The target is the probable polysaccharide deacetylase PdaA from Listeria.

Target sequence: MQQVSKEKTIALTFDDGPSSLYTPKILDVLRKHHAKATFFVLGSNVEKNPALVKREMAEGHQVGNHSWDHPLLTKRLAKEVAQQIWGTQIAVYQATGHFPAVVRPPYGGVDRQVAEVAGVPIVEWTIDTLDWKAKSGNSVTNAVLANAGQGEIVLMHDIHGKTAASLDKTLRVLKKRGYRFVTVNELLGQELQSGCEYFSSYNHRTVK

Starting minibinder sequence: MSIEVFKEAEDLIEELMLERGATEEEVIDELKEFFEKHGYKLPRDILRKYLNRLLNYPEFKEIIKRNR

Modelled complex:
């Protein structure tokens, strides 16, 4: 019989939203389970659905920046990276009154220029569910359950129906395993550094 | 609103600073009016943060140096 001396925490994250079809379903499931998550939004989708971004923050989730329209930022000039990152910073501020505290670059692609333009910590992941090509909601759930661990960051996308369909079971099973679902900021703490990229609560590096 | 707004904001900043010698406070005044025209209501301190990030980018600094 295992003695649990510390609560286990995991960060579920959703890229590319908000989606008018799926983000509300995901938010409803998160609330049902008293779970918090992080949404890395596209500025182009914030403009279409500012009320959903406001709802994400009002319901206690974290909103992060996923560029404006998802280009590979390492192939752009600094001004173009600024348009992508700071355009989304401004769109989220307009919707919520707050700047995102973290950036997740499209494709995880970061270099020194991107990190400098961002001016906030970079957040990656350790668990890629590959939900975008999933055959069923069960396959998304199974990818999370097979790889879940203390301090892990899970990559999903709230623009896919199978991702939304998977979430109730994922939360139920992980809760039974003793996990609490927290935002990226809660998982990583308040000491995050600009110029660094964070893969988990135990793994980060300085961007080169 | 499209990403073109933010490209236009960058172009405006360059024009004001390089061609007209505007101070940072004058640039912030113009940016406030520009963004309001496009539906954004941004306080001066937010606009200052935006401008300061742009002015610290190496590419933007280099453009300013070349055109002096």
């Amino acid at each position: 019989m295992q003695q649990v001396s510390k609560e286990k925490t995991i960060a579920l994250t959703f890229d590319d939203g908000p989606s008018s079809l799926y983000t509300p379903k995901i938010l409803d499931v998160l609330r049902k389970h008293h779970a918090k998550a992080t949404f890395f939004v596209l500025g182009s989708n914030v403009e279409k659905n500012p009320a959903l971004v406001k709802r994400e923050m009002a319901e206690g989730h974290q909103v992060g920046n996923h560029s404006w329209d998802h280009p590979l930022l390492t192939k752009r000039l600094a001004k173009e990276v600024a348009q992508q990152i700071w355009g989304t910073q401004i769109a989220v501020y307009q919707a919520t009154g707050h700047f995102p505290a973290v950036v997740r670059p499209p494709y995880g692609g970061v270099d020194r220029q991107v990190a400098e333009v961002a001016g906030v910590p970079i957040v990656e992941w350790t668990i890629d569910t590959l939900d975008w090509k999933a055959k069923s909601g069960n396959s998304v759930t199974n990818a999370v359950l097979a790889n879940a661990g203390q301090g892990e960051i899970v990559l999903m996308h709230d623009i896919h129906g199978k991702t939304a369909a998977s979430l109730d079971k994922t939360l139920r099973v992980l809760k039974k395993r003793g996990y609490r679902f927290v935002t990226v900021n809660e998982l990583l703490g308040q000491e995050l550094q600009s110029g660094c990229e964070y893969f988990s609560s135990y793994n980060h590096r300085t961007v080169k | 609103m499209s990403i073109e707004v933010f490209k236009e904001a960058e172009d405006l900043i360059e024009e004001l600073m390089l061609e007209r010698g505007a101070t940072e406070e004058e640039v912030i005044d113009e940016l406030k009016e520009f963004f309001e025209k496009h539906g954004y209501k941004l306080p001066r301190d937010i606009l200052r943060k935006y401008l300061n990030r742009l002015l610290n980018y190496p590419e933007f600094k280099e453009i300013i140096k070349r055109n002096r």

All structures and outcomes here are computed predictions, not experimental measurements.

## Mutant 1

Q: In the binder's first helix, Phe6 rests against target Trp68, Gln83, Gly87 and Ile90. Following Phe6Ile, how does binding compare with the baseline, the starting design?

A: It is predicted to be worse, so Phe6 stays. Ile6 reaches target Trp86 but leaves Trp68 and Gly87, and binder Tyr40 and Lys41 lose their hydrogen bonds to the target. The aromatic ring probably fills this patch better.

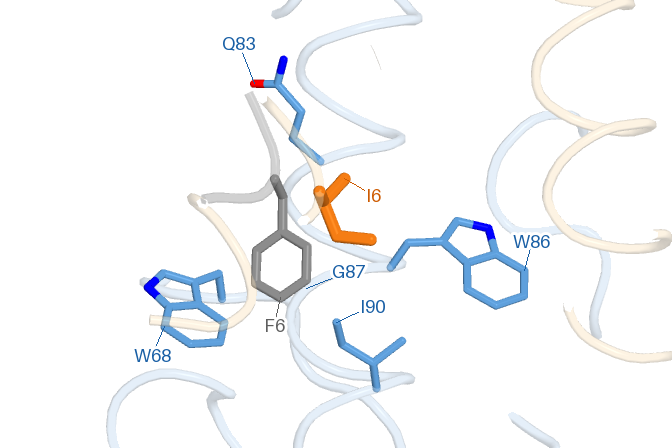
Phe6Ile, with the old side chain gray, the new one orange, and target Trp68, Gln83, Trp86, Gly87 and Ile90 blue. Dashes in these pictures mark polar contacts in a single prediction; only those that persist from model to model count as bonds in the text.

## Mutant 2

Q: Met1, at the binder's N-terminus, only grazes target Glu47 and Trp68. Is Met1Arg beneficial, detrimental or neutral?

A: Beneficial in the prediction, and it becomes the baseline. Arg1 forms a salt bridge with target Glu47, and binder Phe35 gains contact with target Ile90. Pairing opposite charges likely gives a loosely engaged terminus a hold.

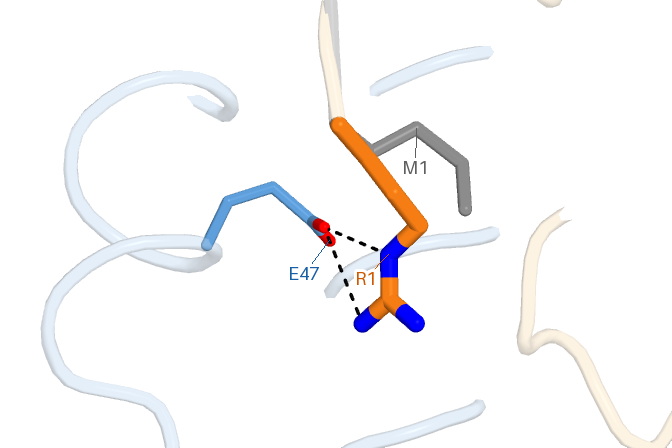
Met1Arg beside target Glu47.

## Mutant 3

Q: Binder loop residue Leu42 lies against target Ile90 and Tyr93. Is Leu42Phe likely to hurt the interaction?

A: Yes, predicted binding falls sharply, and Leu42 stays. No reliable bound arrangement emerges, so the new contacts are unknown. Both side chains are hydrophobic, which suggests that the ring's size or shape is the problem.

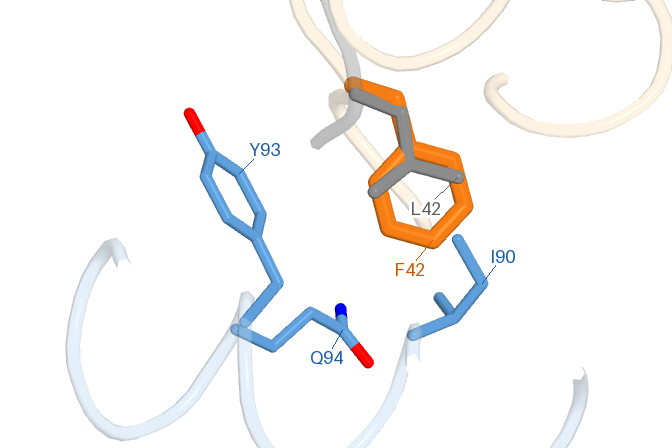
Leu42Phe with target Ile90, Tyr93 and Gln94.

## Mutant 4

Q: In the binder's loops, Arg1 pairs with target Glu47, Tyr40 contacts target Glu47, Ile90 and Gln94, Pro43 meets target Tyr93, and Tyr57 meets target Ala82 and Val117. Following Arg1Tyr+Tyr40Lys+Pro43Ile+Tyr57Ser, how does binding compare with the baseline?

A: It is predicted to be far worse, and the edits are dropped. The binder cannot be placed with confidence. Removing the salt bridge and reshaping several packing residues may both matter, but no single edit can be blamed.

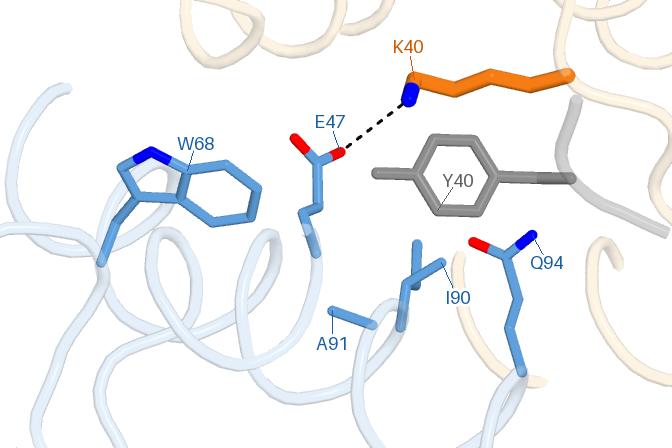
Tyr40Lys among target Glu47, Trp68, Ile90, Ala91 and Gln94.

## Mutant 5

Q: On the binder's helices, Glu10 contacts target Lys79 and Gln83, Ile46 target Tyr93 and Phe99, and Glu59 target Ala78. Binder Tyr57 hydrogen-bonds to the backbone of target Val117. Which label fits Glu10Thr+Ile46Val+Tyr57His+Glu59Lys: beneficial, detrimental or neutral?

A: Strongly detrimental, as computed, so the baseline stands. Thr10 keeps a hydrogen bond to target Gln83 but stops packing against it, while Val46 keeps the same partners. His57 and Lys59 lose their bonds to the target backbone, though Lys59 gains one to target Gln113. Binder Phe35 and Leu42 also lose packing, so the cost may be cumulative.

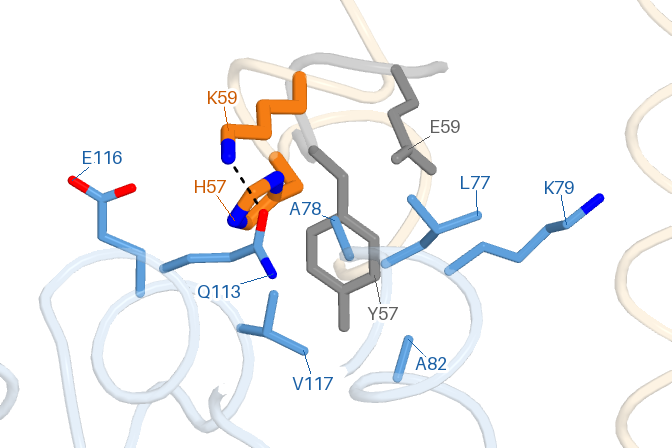
Tyr57His+Glu59Lys near target Ala78, Gln113, Glu116 and Val117.

## Mutant 6

Q: Ile3, in the binder's first helix, sits against target Trp68, Gln83 and Gln84. Is Ile3Leu likely to hurt the interaction?

A: No, predicted binding stays about the same, and Ile3 is retained. Leu3 meets the same residues, as suits a hydrophobic side chain of equal size. Binder Tyr57 loses its bond to target Val117 at no evident cost.

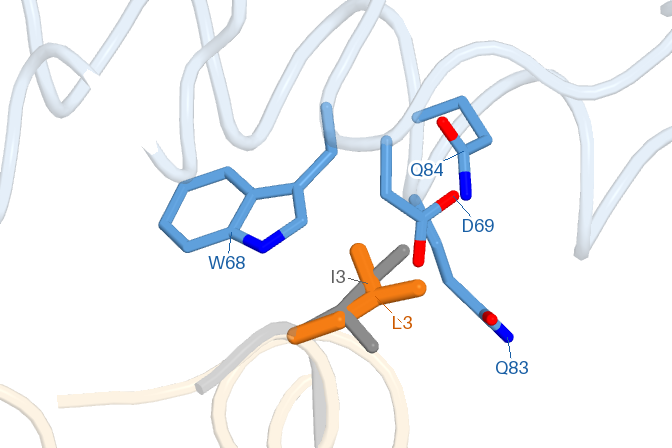
Ile3Leu with target Trp68, Asp69, Gln83 and Gln84.

## Mutant 7

Q: At the binder's N-terminal end, Arg1 pairs with target Glu47, Ser2 brushes target Trp68, Ile3 contacts target Trp68, Gln83 and Gln84, and Lys7 leans on target Gln83. How does Arg1His+Ser2Val+Ile3Met+Lys7Tyr compare with the baseline?

A: It is expected to bind far worse and is discarded. No dependable complex emerges. Histidine, being mostly uncharged, probably cannot replace the arginine's salt bridge, though any of the edits could contribute.

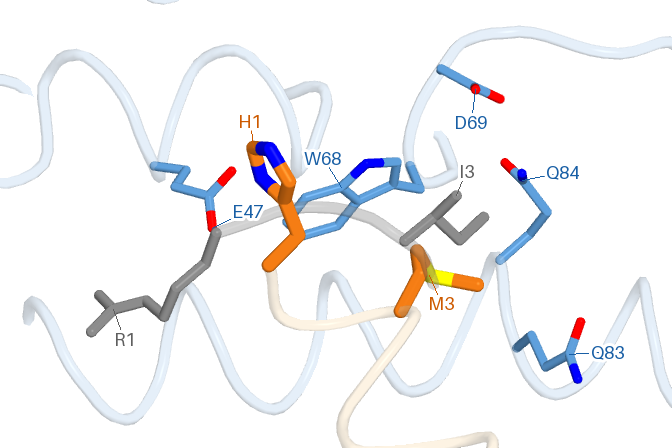
Arg1His+Ile3Met near target Glu47, Trp68, Gln83 and Gln84.

## Mutant 8

Q: Binder Ser2 skims target Trp68, which binder Phe6 packs against. In the third helix, Lys49 touches target Phe99, and Arg53 contacts target Trp86 and the Glu116 backbone. Is Ser2Pro+Phe6Met+Lys49Glu+Arg53Lys beneficial, detrimental or neutral?

A: Detrimental by a wide predicted margin, so nothing is kept. Pro2 takes over target Trp68 and Gly87, which Met6 vacates. Glu49 has no lasting contact, and Lys53 hardly reaches the target. Losing the Phe6 ring while loosening the third helix plausibly outweighs the new packing.

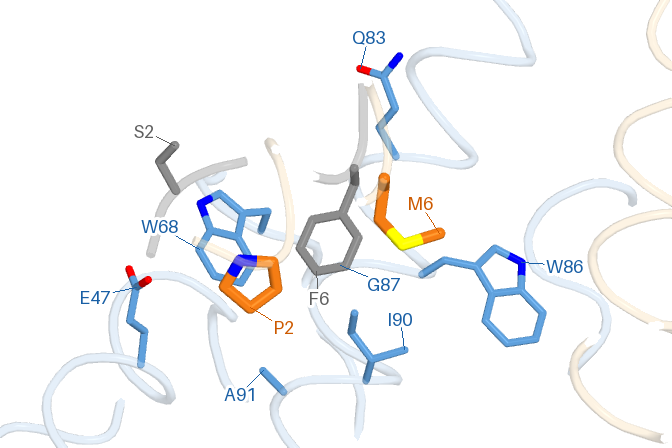
Ser2Pro+Phe6Met with target Trp68, Gln83, Trp86, Gly87 and Ile90.

## Mutant 9

Q: Leu54, in the binder's third helix, scarcely reaches target Ala82. Is Leu54Phe likely to weaken the interaction?

A: No, modelled binding is about the same, and Leu54 stays. Phe54 finds no stable target partner, so the added bulk seems to offer nothing. Binder Phe35, Tyr57 and Phe60 lose contacts without a clear penalty.

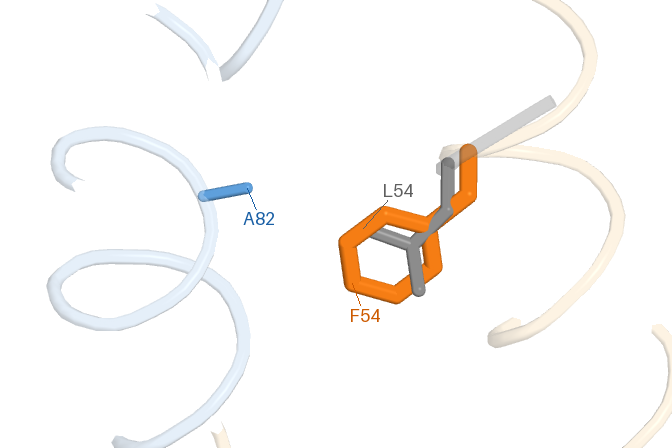
Leu54Phe beside target Ala82.

## Mutant 10

Q: Binder Pro43 and Ile46 share target Tyr93, with Ile46 also on target Phe99. In the fourth helix, Glu59 and Phe60 meet target Ala78 and Lys79, respectively. Following Pro43Asp+Ile46Met+Glu59Asn+Phe60Ile, how does binding compare with the baseline?

A: It is computed to be much worse, and the baseline holds. Asp43 hydrogen-bonds to target Tyr93 and Met46 adds target Ile90, but Asn59 and Ile60 disengage and the binder shifts. The new contacts apparently cannot offset the lost packing.

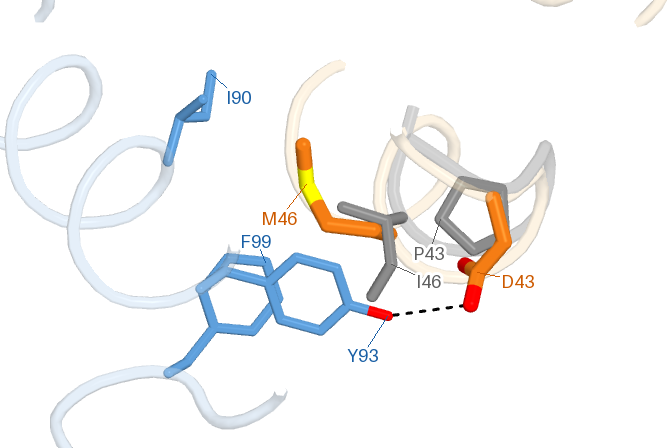
Pro43Asp+Ile46Met with target Ile90, Tyr93 and Phe99.

## Mutant 11

Q: Binder loop residue Lys41 hydrogen-bonds through its backbone to target Gln94. Is Lys41Arg beneficial, detrimental or neutral?

A: Neutral in the prediction, so Lys41 remains. Arg41 makes the same bond, presumably because a backbone contact depends little on which long, positive side chain is attached.

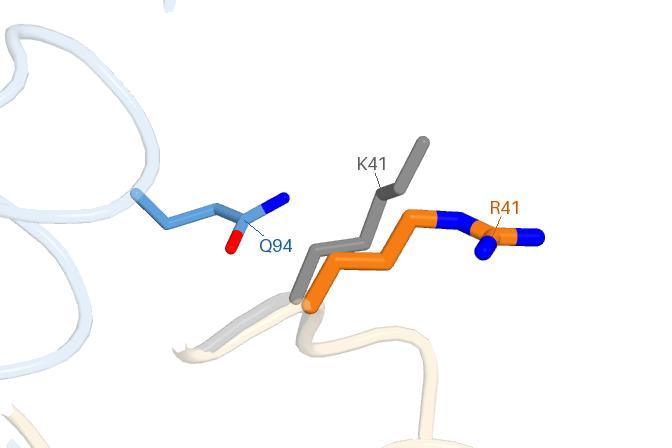
Lys41Arg beside target Gln94.

## Mutant 12

Q: Along the binder's third helix, Ile46 contacts target Tyr93 and Phe99, Lys49 target Phe99, and Arg53 target Trp86 and Glu116, while Asn56 has no steady partner. Is Ile46Val+Lys49Ile+Arg53Gln+Asn56Lys likely to hurt the interaction?

A: No, it is predicted to help, and all four edits enter the baseline. Val46 keeps the same partners, and Ile49 spans target Trp86 and Phe99. Gln53 stays on target Trp86 but loses the bond to the Glu116 backbone, and Lys56 only grazes that glutamate. Isoleucine may suit this aromatic surface better than charged lysine, although its contribution is not isolated.

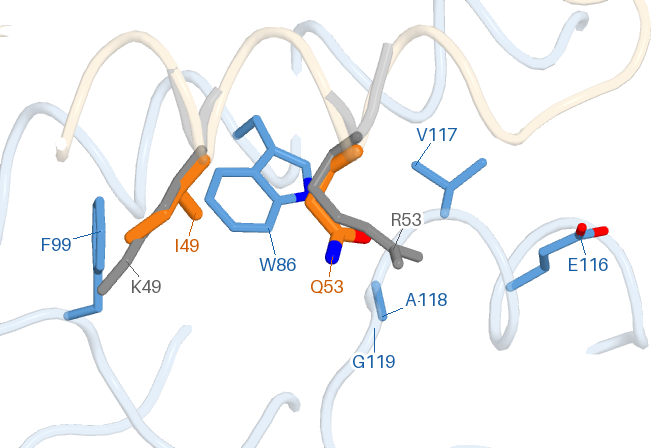
Lys49Ile+Arg53Gln near target Trp86, Phe99 and Glu116.

## Mutant 13

Q: Gly39, in a binder loop, lightly touches target Gln94. Following Gly39Ala, how does binding compare with the baseline?

A: It is predicted to be comparable, and Gly39 stays. Ala39 makes the same marginal contact, so the extra methyl group probably lies too far out to matter.

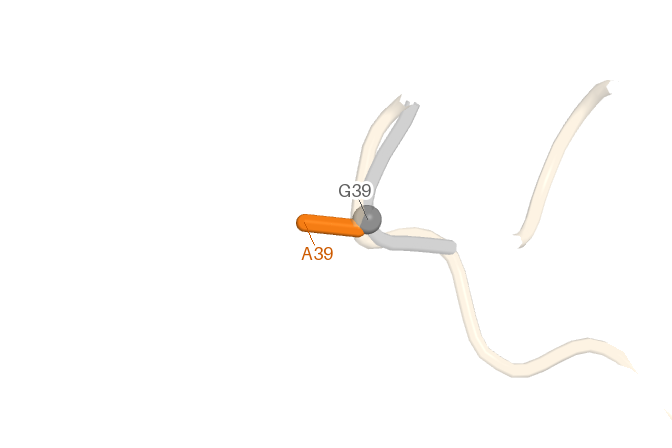
Gly39Ala, with no target residue close enough to draw.

## Mutant 14

Q: Binder Ser2 and Phe6 lie by target Trp68, third-helix Tyr50 rests on target Trp86 and Ile90, and Glu59 meets target Ala78 and Lys79. Which label fits Ser2Phe+Phe6Met+Tyr50Val+Glu59Trp: beneficial, detrimental or neutral?

A: Severely detrimental, as modelled, and the edits are dropped. Phe2 covers target Trp68 and Gly87 in place of Met6, Val50 keeps the same partners, and Trp59 adds target Ala82. Binder Tyr40, Pro43 and Ile49 lose some packing. Removing the rings at positions 6 and 50 may unsettle the interface, though the new bulk could also be responsible.

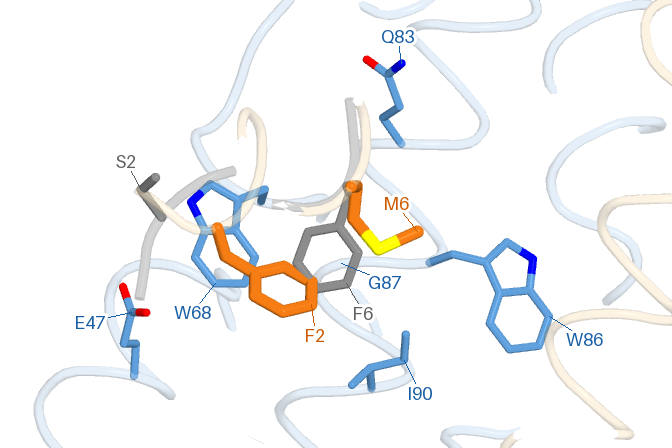
Ser2Phe+Phe6Met among target Trp68, Gln83, Gly87 and Ile90.

## Mutant 15

Q: Binder Tyr40 contacts target Glu47, Ile90 and Gln94, Lys41 bonds to target Gln94, Ile49 spans target Trp86 and Phe99, and Tyr57 meets target Ala78, Ala82 and Val117. Is Tyr40Leu+Lys41Gln+Ile49Thr+Tyr57Val likely to hurt the interaction?

A: No, expected binding is about the same, and the baseline is unchanged. Hydrogen bonds to target Glu47 and Gln94 disappear, and Val57 touches only target Ala78. Leu40 still packs against target Ile90 and Gln94, and Thr49 against Trp86 and Phe99, suggesting that this packing matters more than those bonds.

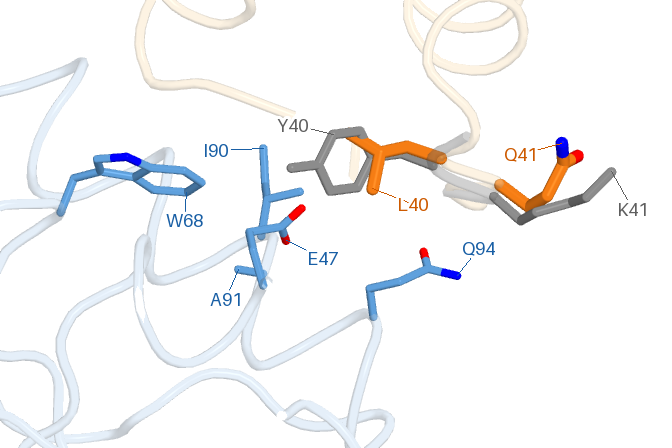
Tyr40Leu+Lys41Gln with target Glu47, Ile90 and Gln94.

## Mutant 16

Q: Glu59, in the binder's fourth helix, lies against target Ala78 and Lys79. Following Glu59Lys, how does binding compare with the baseline?

A: It is predicted to be comparable, so Glu59 stays. Lys59 makes no persistent target contact, which implies that this position contributes little. The other edits probably drive the loss in mutant 5, although the baseline differs there.

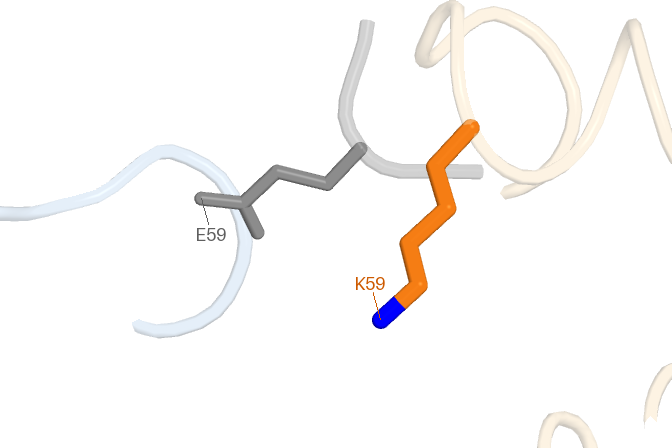
Glu59Lys, with the old binder overlaid on the new pose and no target residue close enough to draw.

## What the target wants

The best design carries Met1Arg+Ile46Val+Lys49Ile+Arg53Gln+Asn56Lys. It is predicted to bind far better than the start, with a confidently modelled interface.

Final sequence: RSIEVFKEAEDLIEELMLERGATEEEVIDELKEFFEKHGYKLPRDVLRIYLNQLLKYPEFKEIIKRNR

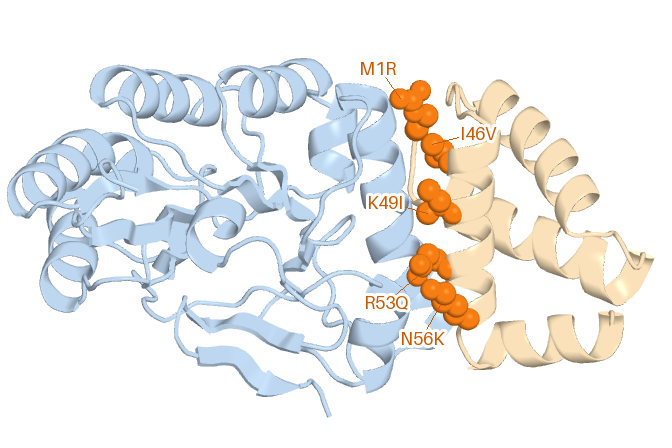
The final complex, with the target pale blue, the binder pale orange and side chains that differ from the start as orange spheres.

The predictions favor close hydrophobic packing over target Trp68, Trp86, Ile90, Tyr93 and Phe99. On the binder, that means phenylalanine at 6, leucine at 42 and isoleucine or leucine at 3. Pro43 and Tyr50 appear worth keeping, though they are changed only in groups. Valine or isoleucine fits at 46, and uncharged, branched isoleucine or threonine at 49.

Around this core, the models favor complementary polar residues: Arg1 for target Glu47, Glu10 for target Gln83, Asp11 and Glu14 for target Lys79, and Lys61 for target Glu116. Of these, only Arg1 is tested alone. Binder positions 39, 41, 54 and 59 tolerate some change, as do 40 and 57 when given leucine and valine within a group.

The predictions argue against replacing the Phe6 ring, enlarging Leu42 to phenylalanine, or giving up established packing for new contacts nearby.